User: An arginine sits on a loop just past two prolines in my target, the putative Se/S carrier protein-like domain-containing protein from Tepidibacter. What does a nanobody need to grip that site?

Target: MIRYYVLFASHNDGLCFEKVLKDNSLKYTIVPTPRILSKCCGISIMLKEEVLEKVKYLINNNKLKNEGLYRVNKETKEYERVC

Starting nanobody: QWQLVESGGGLVQAGGSLRLSCTASGFTVSSYGMGWYRQTAGNEREWVAWIYKDGDTYYADSVKGRFTISRDNAKNTVYLQMNSLKPEDTAVYYCAAVPDEELPDEEDLYWGQGTPVTVSS

Predicted complex (target, then binder):
């Protein structure tokens, strides 16, 4: 099972990112930052595959501040930065 | 099985304080990430505070300096101390537990039933 996480340097960056997702009616969930990805900043945005390509487009088009979009395999815990 | 029960909500005037409690059964609160979210009618839940099992705490900017999350392992309870309350803090507050802090997943979160908080002006 694959999940995607967007990390942030600050809560404000996360709020700005969330607003863009809401404005585009994209599904997402606020969760604690995965400890395998980072030990700083308390929240991240979790995404599923169905919204990934649109989110990647919005990150680039709107210059959304973030600390990486990560693809994570839940079974193996292997991950890679994809944006 | 695993349950989270919130309590301590109610009606309070602006500037007042409340302490919310979240008591767990079926697991030990110190072994998992714990947090608080809140929700107003017609909106999605918004994150308020988080405490990792190692004790690291994080807060939404809107509550930082006013709210404090803590744990009492002897009572198997997580608290949210809310000071200097404002009308915009009015919401139903939910406790949440994360079984795997390494990879938090919405589908794996445990939620309480919620406790309503109303802050009058």
């Amino acid at each position: 099972m694959i999940r995607y996480y967007v990390l942030f340097a600050s809560h404000n960056d996360g709020l700005c990112f969330e607003k863009v997702l809401k404005d585009n009616s994209l599904k997402y969930t606020i969760v604690p930052t995965p400890r395998i990805l980072s030990k700083c900043c308390g929240i991240s945005i979790m995404l599923k595959e169905e919204v990934l390509e649109k989110v990647k487009y919005l990150i680039n088009n709107n210059k959304l501040k973030n600390e990486g979009l990560y693809r994570v395999n839940k079974e193996t815990k292997e991950y890679e930065r994809v944006c | 099985q695993w349950q989270l029960v919130e309590s301590g909500g109610g009606l309070v005037q602006a500037g007042g304080s409340l302490r919310l409690s979240c008591t767990a059964s079926g697991f030990t609160v110190s072994s998992y990430g714990m947090g608080w979210y809140r929700q107003t009618a017609g909106n999605e839940r918004e994150w308020v505070a988080w405490i990792y099992k190692d004790g690291d705490t994080y807060y939404a900017d809107s509550v930082k300096g006013r709210f404090t999350i803590s744990r009492d392992n002897a009572k198997n309870t997580v608290y949210l101390q809310m000071n200097s309350l404002k009308p915009e803090d009015t919401a139903v507050y939910y406790c949440a537990a994360v079984p795997d802090e390494e990879l938090p997943d919405e589908e794996d979160l445990y939620w309480g039933q919620g406790t309503p908080v109303t802050v009058s002006s």

Reply: The interfaces here are computer models, and every binding effect is predicted from them rather than measured. Numbering runs sequentially along each chain, without an antibody scheme. Each round edits the parent sequence, meaning the best binder so far.

User: In CDR3, E106 hydrogen-bonds to target T29, while L109 has no lasting contact. Is E106->P/L109->F likely to make the binder stickier?

Reply: Yes, likely much stickier, and both edits carry forward. P106 rests against target T29, V31 and M46, and F109 joins it on V31. Covering this largely nonpolar patch probably outweighs the salt bridges that binder D54 and D56 lose with target R35, though neither edit can be credited alone.

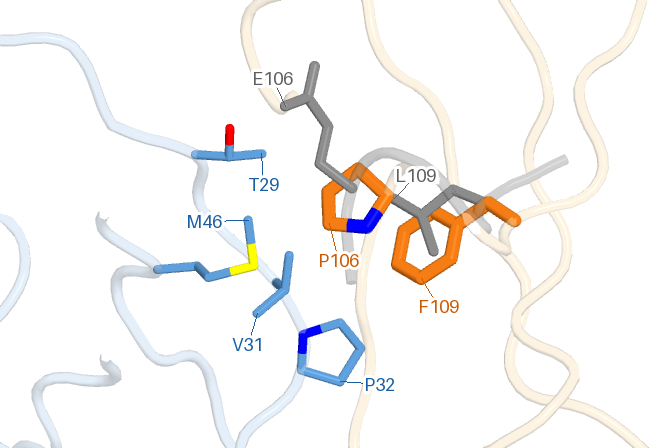
E106->P/L109->F is shown by target T29, V31 and M46, with old side chains gray, new ones orange and target residues blue. Here and below, any dashes link polar atoms that lie close in one sampled model; a bond that most other predictions lack is treated as absent in the text.

User: Binder E101 holds target R35 by backbone and charge; P104 lies against target V31, P32 and P34, its backbone bonding to Y5. True or false: E101->D/P104->F would favor binding.

Reply: False; it is predicted to disfavor binding strongly. D101 only grazes R35. F104 adds target T33, but binder W47 and Y52 lose packing, suggesting that the larger ring disturbs the surrounding fit.

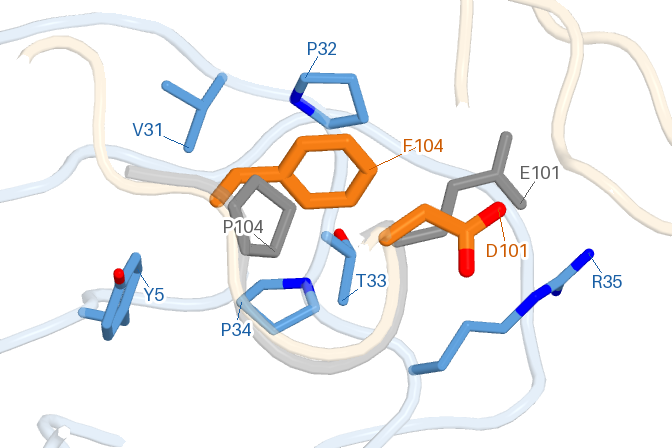
E101->D/P104->F appears with target Y5 and V31 through R35.

User: Binder P106 covers target T29, V31 and M46, and F109 covers V31. Is the P106->E/F109->Y variant a stronger binder than the parent sequence?

Reply: No, it is predicted to be weaker. E106 keeps only T29, and Y109 merely brushes target V31 and P32. More polar side chains seem to cover this patch poorly.

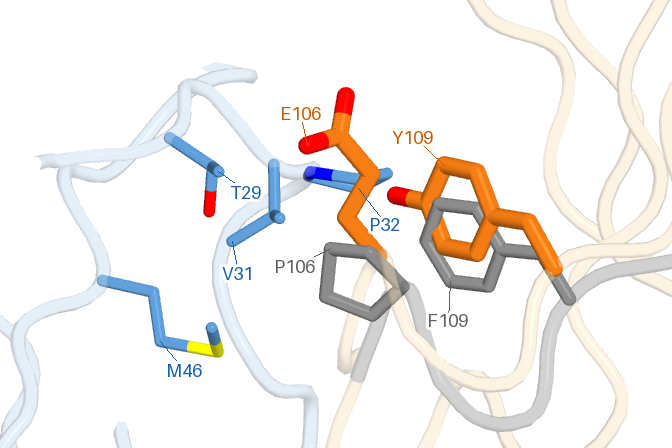
P106->E/F109->Y is shown by target T29, V31, P32 and M46.

User: In CDR2, Y52 touches target P32 and G42 and hydrogen-bonds to the T33 and G42 backbones. Binder P104 adjoins the target's two prolines. Would Y52->S/P104->Y bind better or worse?

Reply: Far worse than the parent sequence, by prediction. S52 makes no stable contact, and although Y104 reaches target T33, binder F109 leaves target V31. Lost packing at 52 and crowding at 104 could both contribute.

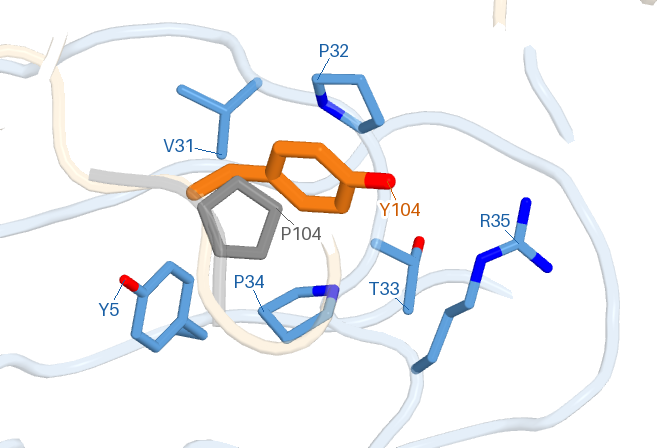
P104->Y appears with target Y5 and V31 through R35.

User: Binder L103 nestles among target Y5, P34, V72 and K74, while P104 covers V31, P32 and P34. Is L103->D/P104->Y likely to make the binder stickier?

Reply: No, likely much less sticky. D103 forms a salt bridge with K74 but gives up the leucine's other partners, and Y104 again adds target T33. A charge pair is probably poor compensation for nonpolar packing, though the tyrosine may share the blame.

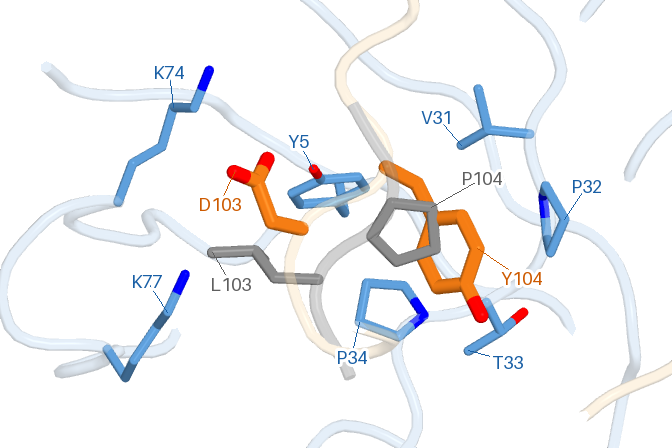
L103->D/P104->Y is shown by target Y5, P32, P34 and K74.

User: In CDR2, Y58 lies against target G42, and L103 still fills that niche by target Y5 and P34. True or false: Y58->F/L103->Y would favor binding.

Reply: False; it is expected to disfavor binding. F58 keeps G42, while Y103 trades Y5 and P34 for target I36 and K77. The niche may suit leucine's shape better than a ring.

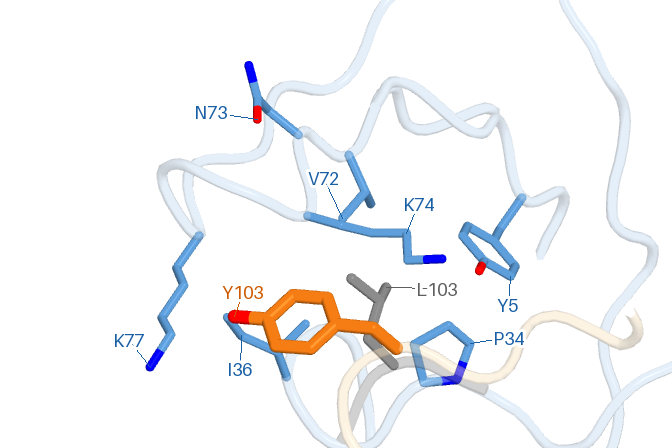
L103->Y appears among target Y5, P34, I36, V72, K74 and K77.

User: Binder Y58 touches target G42, and D100, in CDR3, pairs with target K77. Is Y58->A/D100->N a stronger binder?

Reply: No, weaker in the model. A58 has no persistent contact, and neutral N100 scarcely meets K77. Removing either the ring or the charge could explain it.

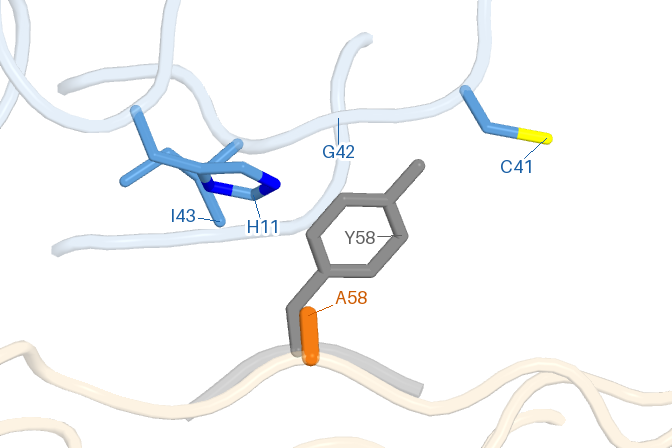
Y58->A is shown by target H11, C41, G42 and I43.

User: Binder Y52 bonds to the backbone of target T33 and G42, and E107 forms salt bridges with target R3 and K48. Would Y52->F/E107->Y bind better or worse?

Reply: Neither; predicted binding is about the same, so the parent sequence stays. F52 still touches target P32 and G42 without the hydrogen bonds, and Y107 skims target R3 and K74. The lost polar contacts seem dispensable here, perhaps because water competes for them.

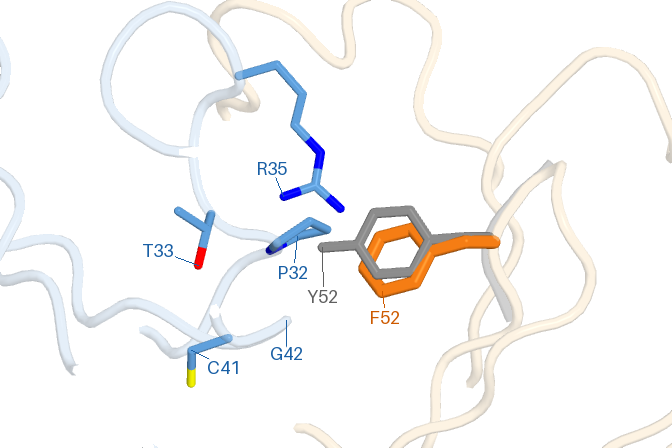
Y52->F appears with target P32, T33 and G42.

User: Binder Y52 leans on target P32 and G42, and P106 on T29, V31 and M46. Is Y52->T/P106->H likely to make the binder stickier?

Reply: No, likely unchanged, and neither edit is kept. T52 loses its hold, while H106 retains T29 and M46. New salt bridges from framework E44 and E46 to target K27 and K22 may offset the losses.

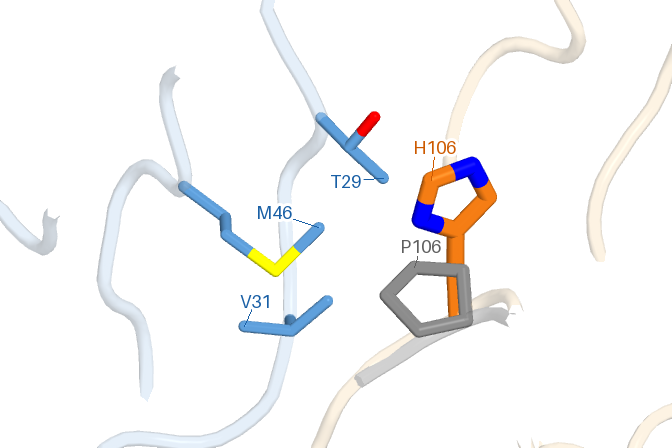
P106->H is shown by target T29, V31 and M46.

User: Binder D100 pairs with target K77, and E101 holds target R35. True or false: D100->E/E101->D would favor binding.

Reply: True, by prediction, and this becomes the parent sequence. E100 takes over the R35 salt bridge as D101 lets go. Binder E102 loses its backbone bonds to target R35 and I36, while Y58 gains packing on target I43. Net charge is unchanged, so the benefit probably comes from where the longer side chain sits and how the loop settles.

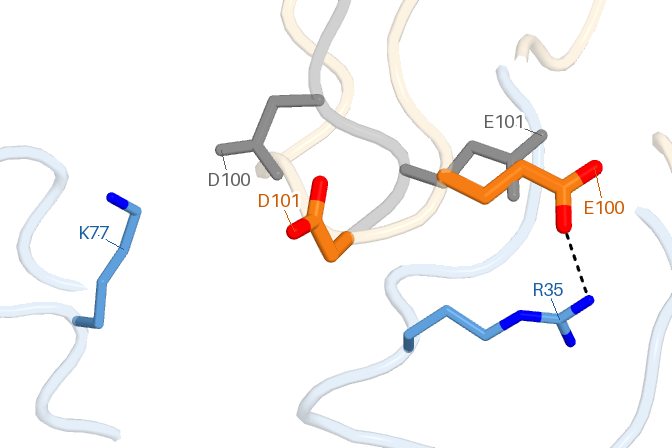
D100->E/E101->D appears with target R35 and K77.

User: Binder P104 touches target Y5, V31, P32 and P34, and P106 touches T29, V31 and M46. Would P104->W/P106->T bind better or worse?

Reply: Far worse, in the model. The binder shifts, with W104 leaving V31 and P32 for target I36, V72, K74 and K77, and T106 making only glancing contact. The compact prolines appear to seat the loop in a way this pair cannot.

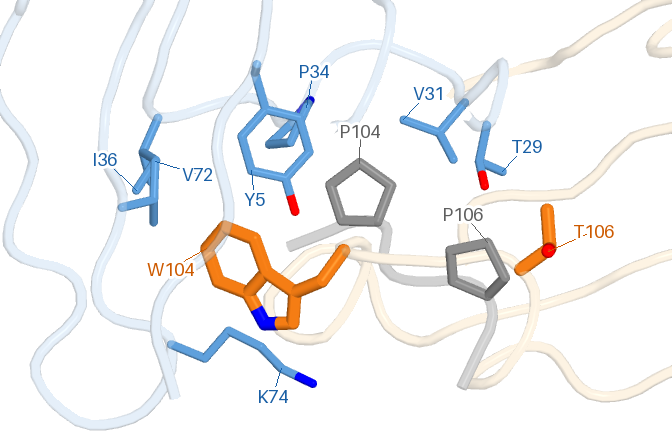
P104->W/P106->T is shown by target Y5, T29, V31, P34, I36 and V72.

User: Early in CDR3, V98 just grazes target P32, and P99 has no regular partner. Is V98->A/P99->D a stronger binder?

Reply: Yes, it is predicted to be stronger, and both edits enter the parent sequence. Neither new residue holds the target, so their own contacts do not explain the gain. Binder E102 now pairs with target K77, and L103 reaches target R3, which suggests an indirect effect through loop shape.

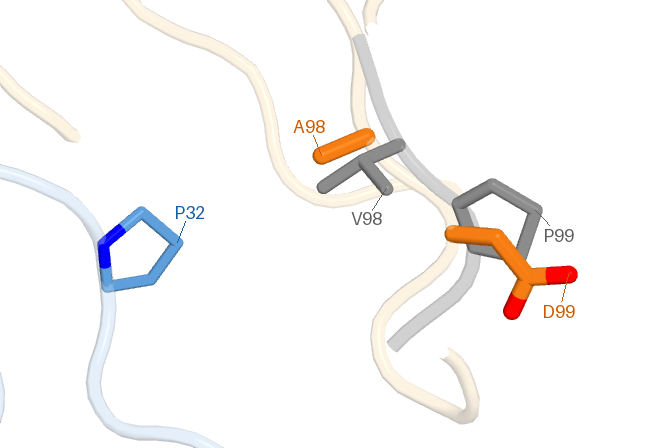
V98->A/P99->D appears with target P32.

User: Binder E100 pairs with target R35, and P104 sits on V31, P32 and P34. Is E100->D/P104->F likely to make the binder stickier?

Reply: No, likely much less sticky. D100 meets R35 through backbone bonding and packing instead. The pose changes, and F104 moves toward target I36, V72 and K77 much as tryptophan did, again suggesting that a large ring fits poorly in proline's place.

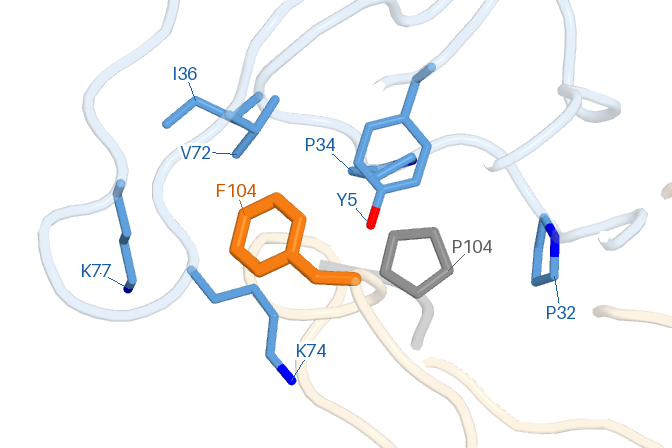
P104->F is shown by target Y5, P34, I36, V72 and K77.

User: Binder E107 and D108 form salt bridges with target R3 and K74, respectively. True or false: E107->Y/D108->H would favor binding.

Reply: False; the prediction is that it disfavors binding. Y107 finds no steady partner, and H108 touches and hydrogen-bonds to K74 without the salt bridge. Since E107->Y was tolerated earlier, the charge at 108 is the likelier loss, although that round had a different parent and companion edit.

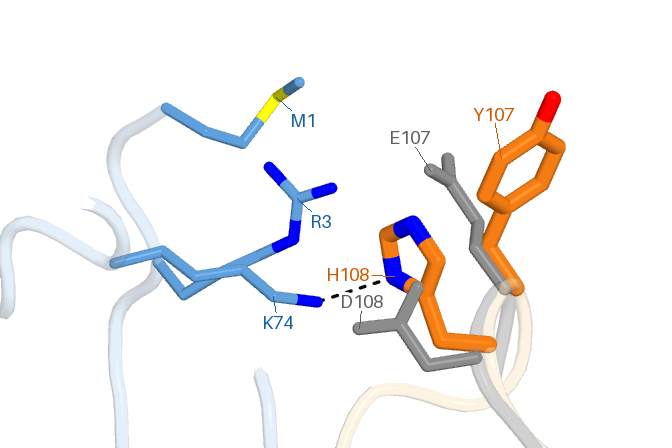
E107->Y/D108->H appears with target M1, R3 and K74.

User: Binder E100 pairs with target R35, which D101 hardly reaches. Is E100->D/D101->E a stronger binder?

Reply: No, it is computed to be far weaker. D100 returns to target K77 and E101 to R35, while binder E102 loses its K77 bridge. Reversing the earlier swap supports the idea that the placement of these acids matters beyond their total charge.

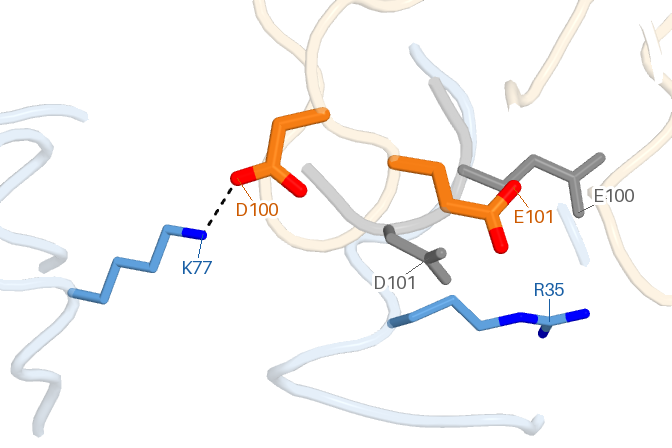
E100->D/D101->E is shown by target R35 and K77.

User: Binder Y52 contacts target P32, T33 and G42, and D105 holds target R3 and K74 by packing and charge. Would Y52->F/D105->E bind better or worse?

Reply: Far worse, by prediction. F52 keeps its packing and E105 keeps both salt bridges, but binder L103 comes off target R3 and Y5, and P104 loses its backbone bond to Y5. As Y52->F was tolerated in another pairing, the longer acid is the likelier cause, perhaps displacing its neighbors.

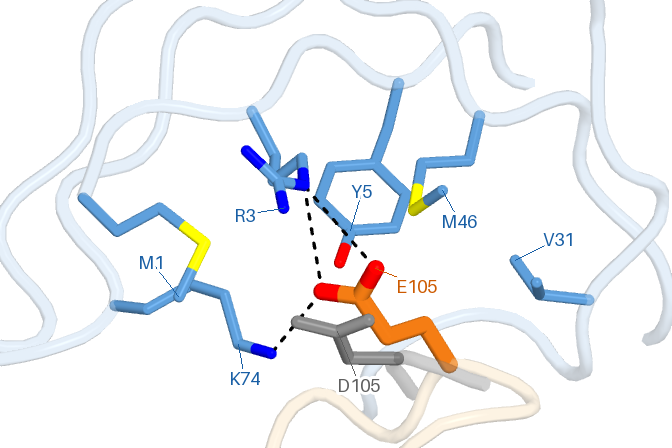
D105->E appears with target R3, Y5, M46 and K74.

User: Binder Y58 now rests on target H11 and G42, and D108 pairs with target K74. Is Y58->S/D108->P likely to make the binder stickier?

Reply: No, likely far less sticky. S58 keeps only G42, and P108 has no lasting contact. Framework Y37 also loses its bond to the target I30 backbone, and W47 leaves H11, so the disruption seems to spread across the interface.

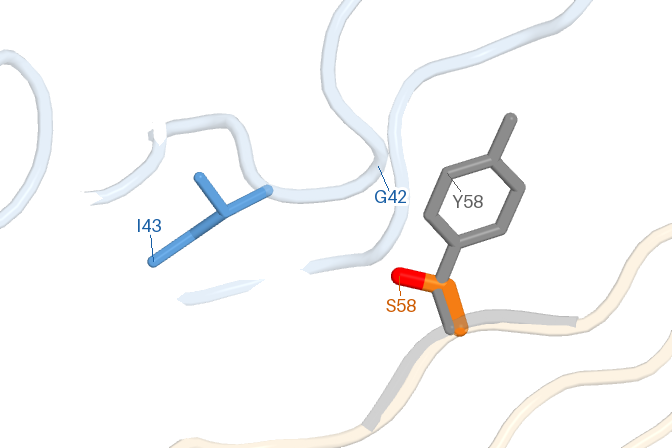
Y58->S is shown by target G42 and I43, with the old binder overlaid on the new pose.

User: Binder Y52 contacts target P32, T33 and G42, and D101 brushes target R35. True or false: Y52->Q/D101->E would favor binding.

Reply: False; it is expected to disfavor binding. E101 gains a salt bridge with R35, but Q52 only skims G42. Lost ring packing may matter, yet threonine was tolerated at 52, so the contacts leave the cause unsettled.

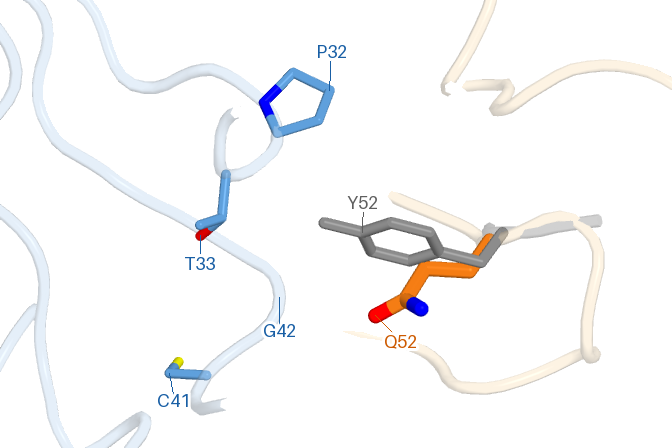
Y52->Q appears with target P32, T33, C41 and G42.

User: Binder E100 holds target R35, and P104 covers target V31, P32 and P34. Is E100->D/P104->Y a stronger binder?

Reply: No, much weaker in the model. D100 switches to target K77, Y104 loses V31, and binder W47 and Y58 come off target H11. Both the shorter acid and the bulkier ring plausibly upset the fit.

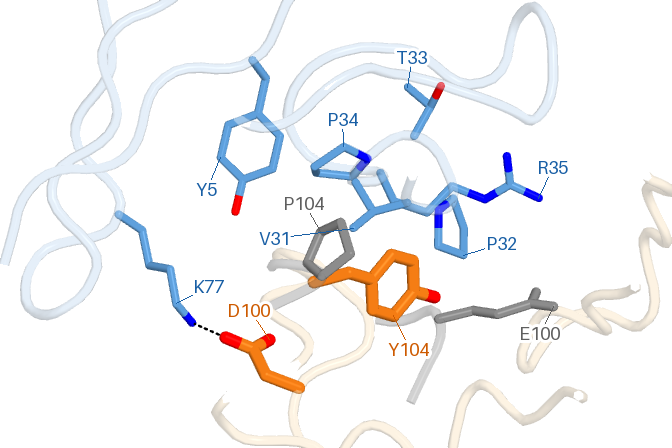
E100->D/P104->Y is shown by target Y5, V31, P32, P34, R35 and K77.

User: Which design comes out best?

Reply: The one carrying V98->A/P99->D/D100->E/E101->D/E106->P/L109->F, all in CDR3. It is predicted to bind far better than the start, with a confidently modelled interface.

Final sequence: QWQLVESGGGLVQAGGSLRLSCTASGFTVSSYGMGWYRQTAGNEREWVAWIYKDGDTYYADSVKGRFTISRDNAKNTVYLQMNSLKPEDTAVYYCAAADEDELPDPEDFYWGQGTPVTVSS

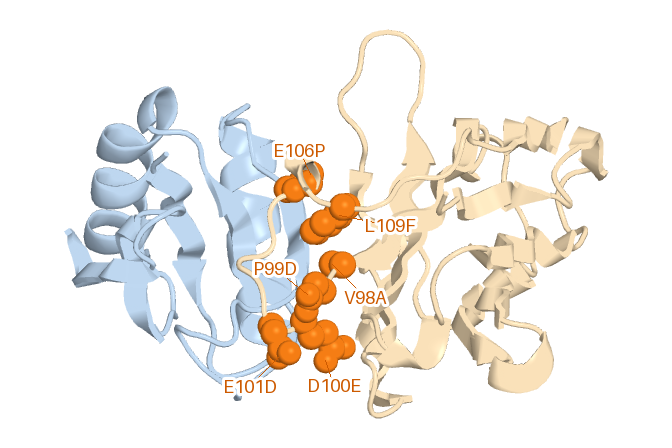
The final complex shows the target in pale blue, the binder in pale orange and side chains that differ from the start as orange spheres.

User: So what does this target want from a binder?

Reply: The predictions favor close nonpolar packing: binder L103 by target Y5 and V72, P104 against V31, P32 and P34, and P106 with F109 over the V31 patch. Around that core they favor well-placed acids, with binder E100 facing target R35, E102 facing K77, a short D105 between R3 and K74, and D108 at K74. Binder A98 and D99 together seem to help indirectly.

Outside CDR3, the favored design keeps aromatic W47 and Y58 on target H11, W50 on P32 and Y37 bonded to I30, though of these only Y58 was edited. Binder positions 52 and 107 look more forgiving.

The predictions argue against aromatics at 104, which fared far worse in every pairing, and against replacing L103, lengthening D105, shrinking Y58 or removing the charge at 108. Extra salt bridges are no guarantee either: those from binder D54 and D56 to target R35 keep returning in variants predicted to bind less well.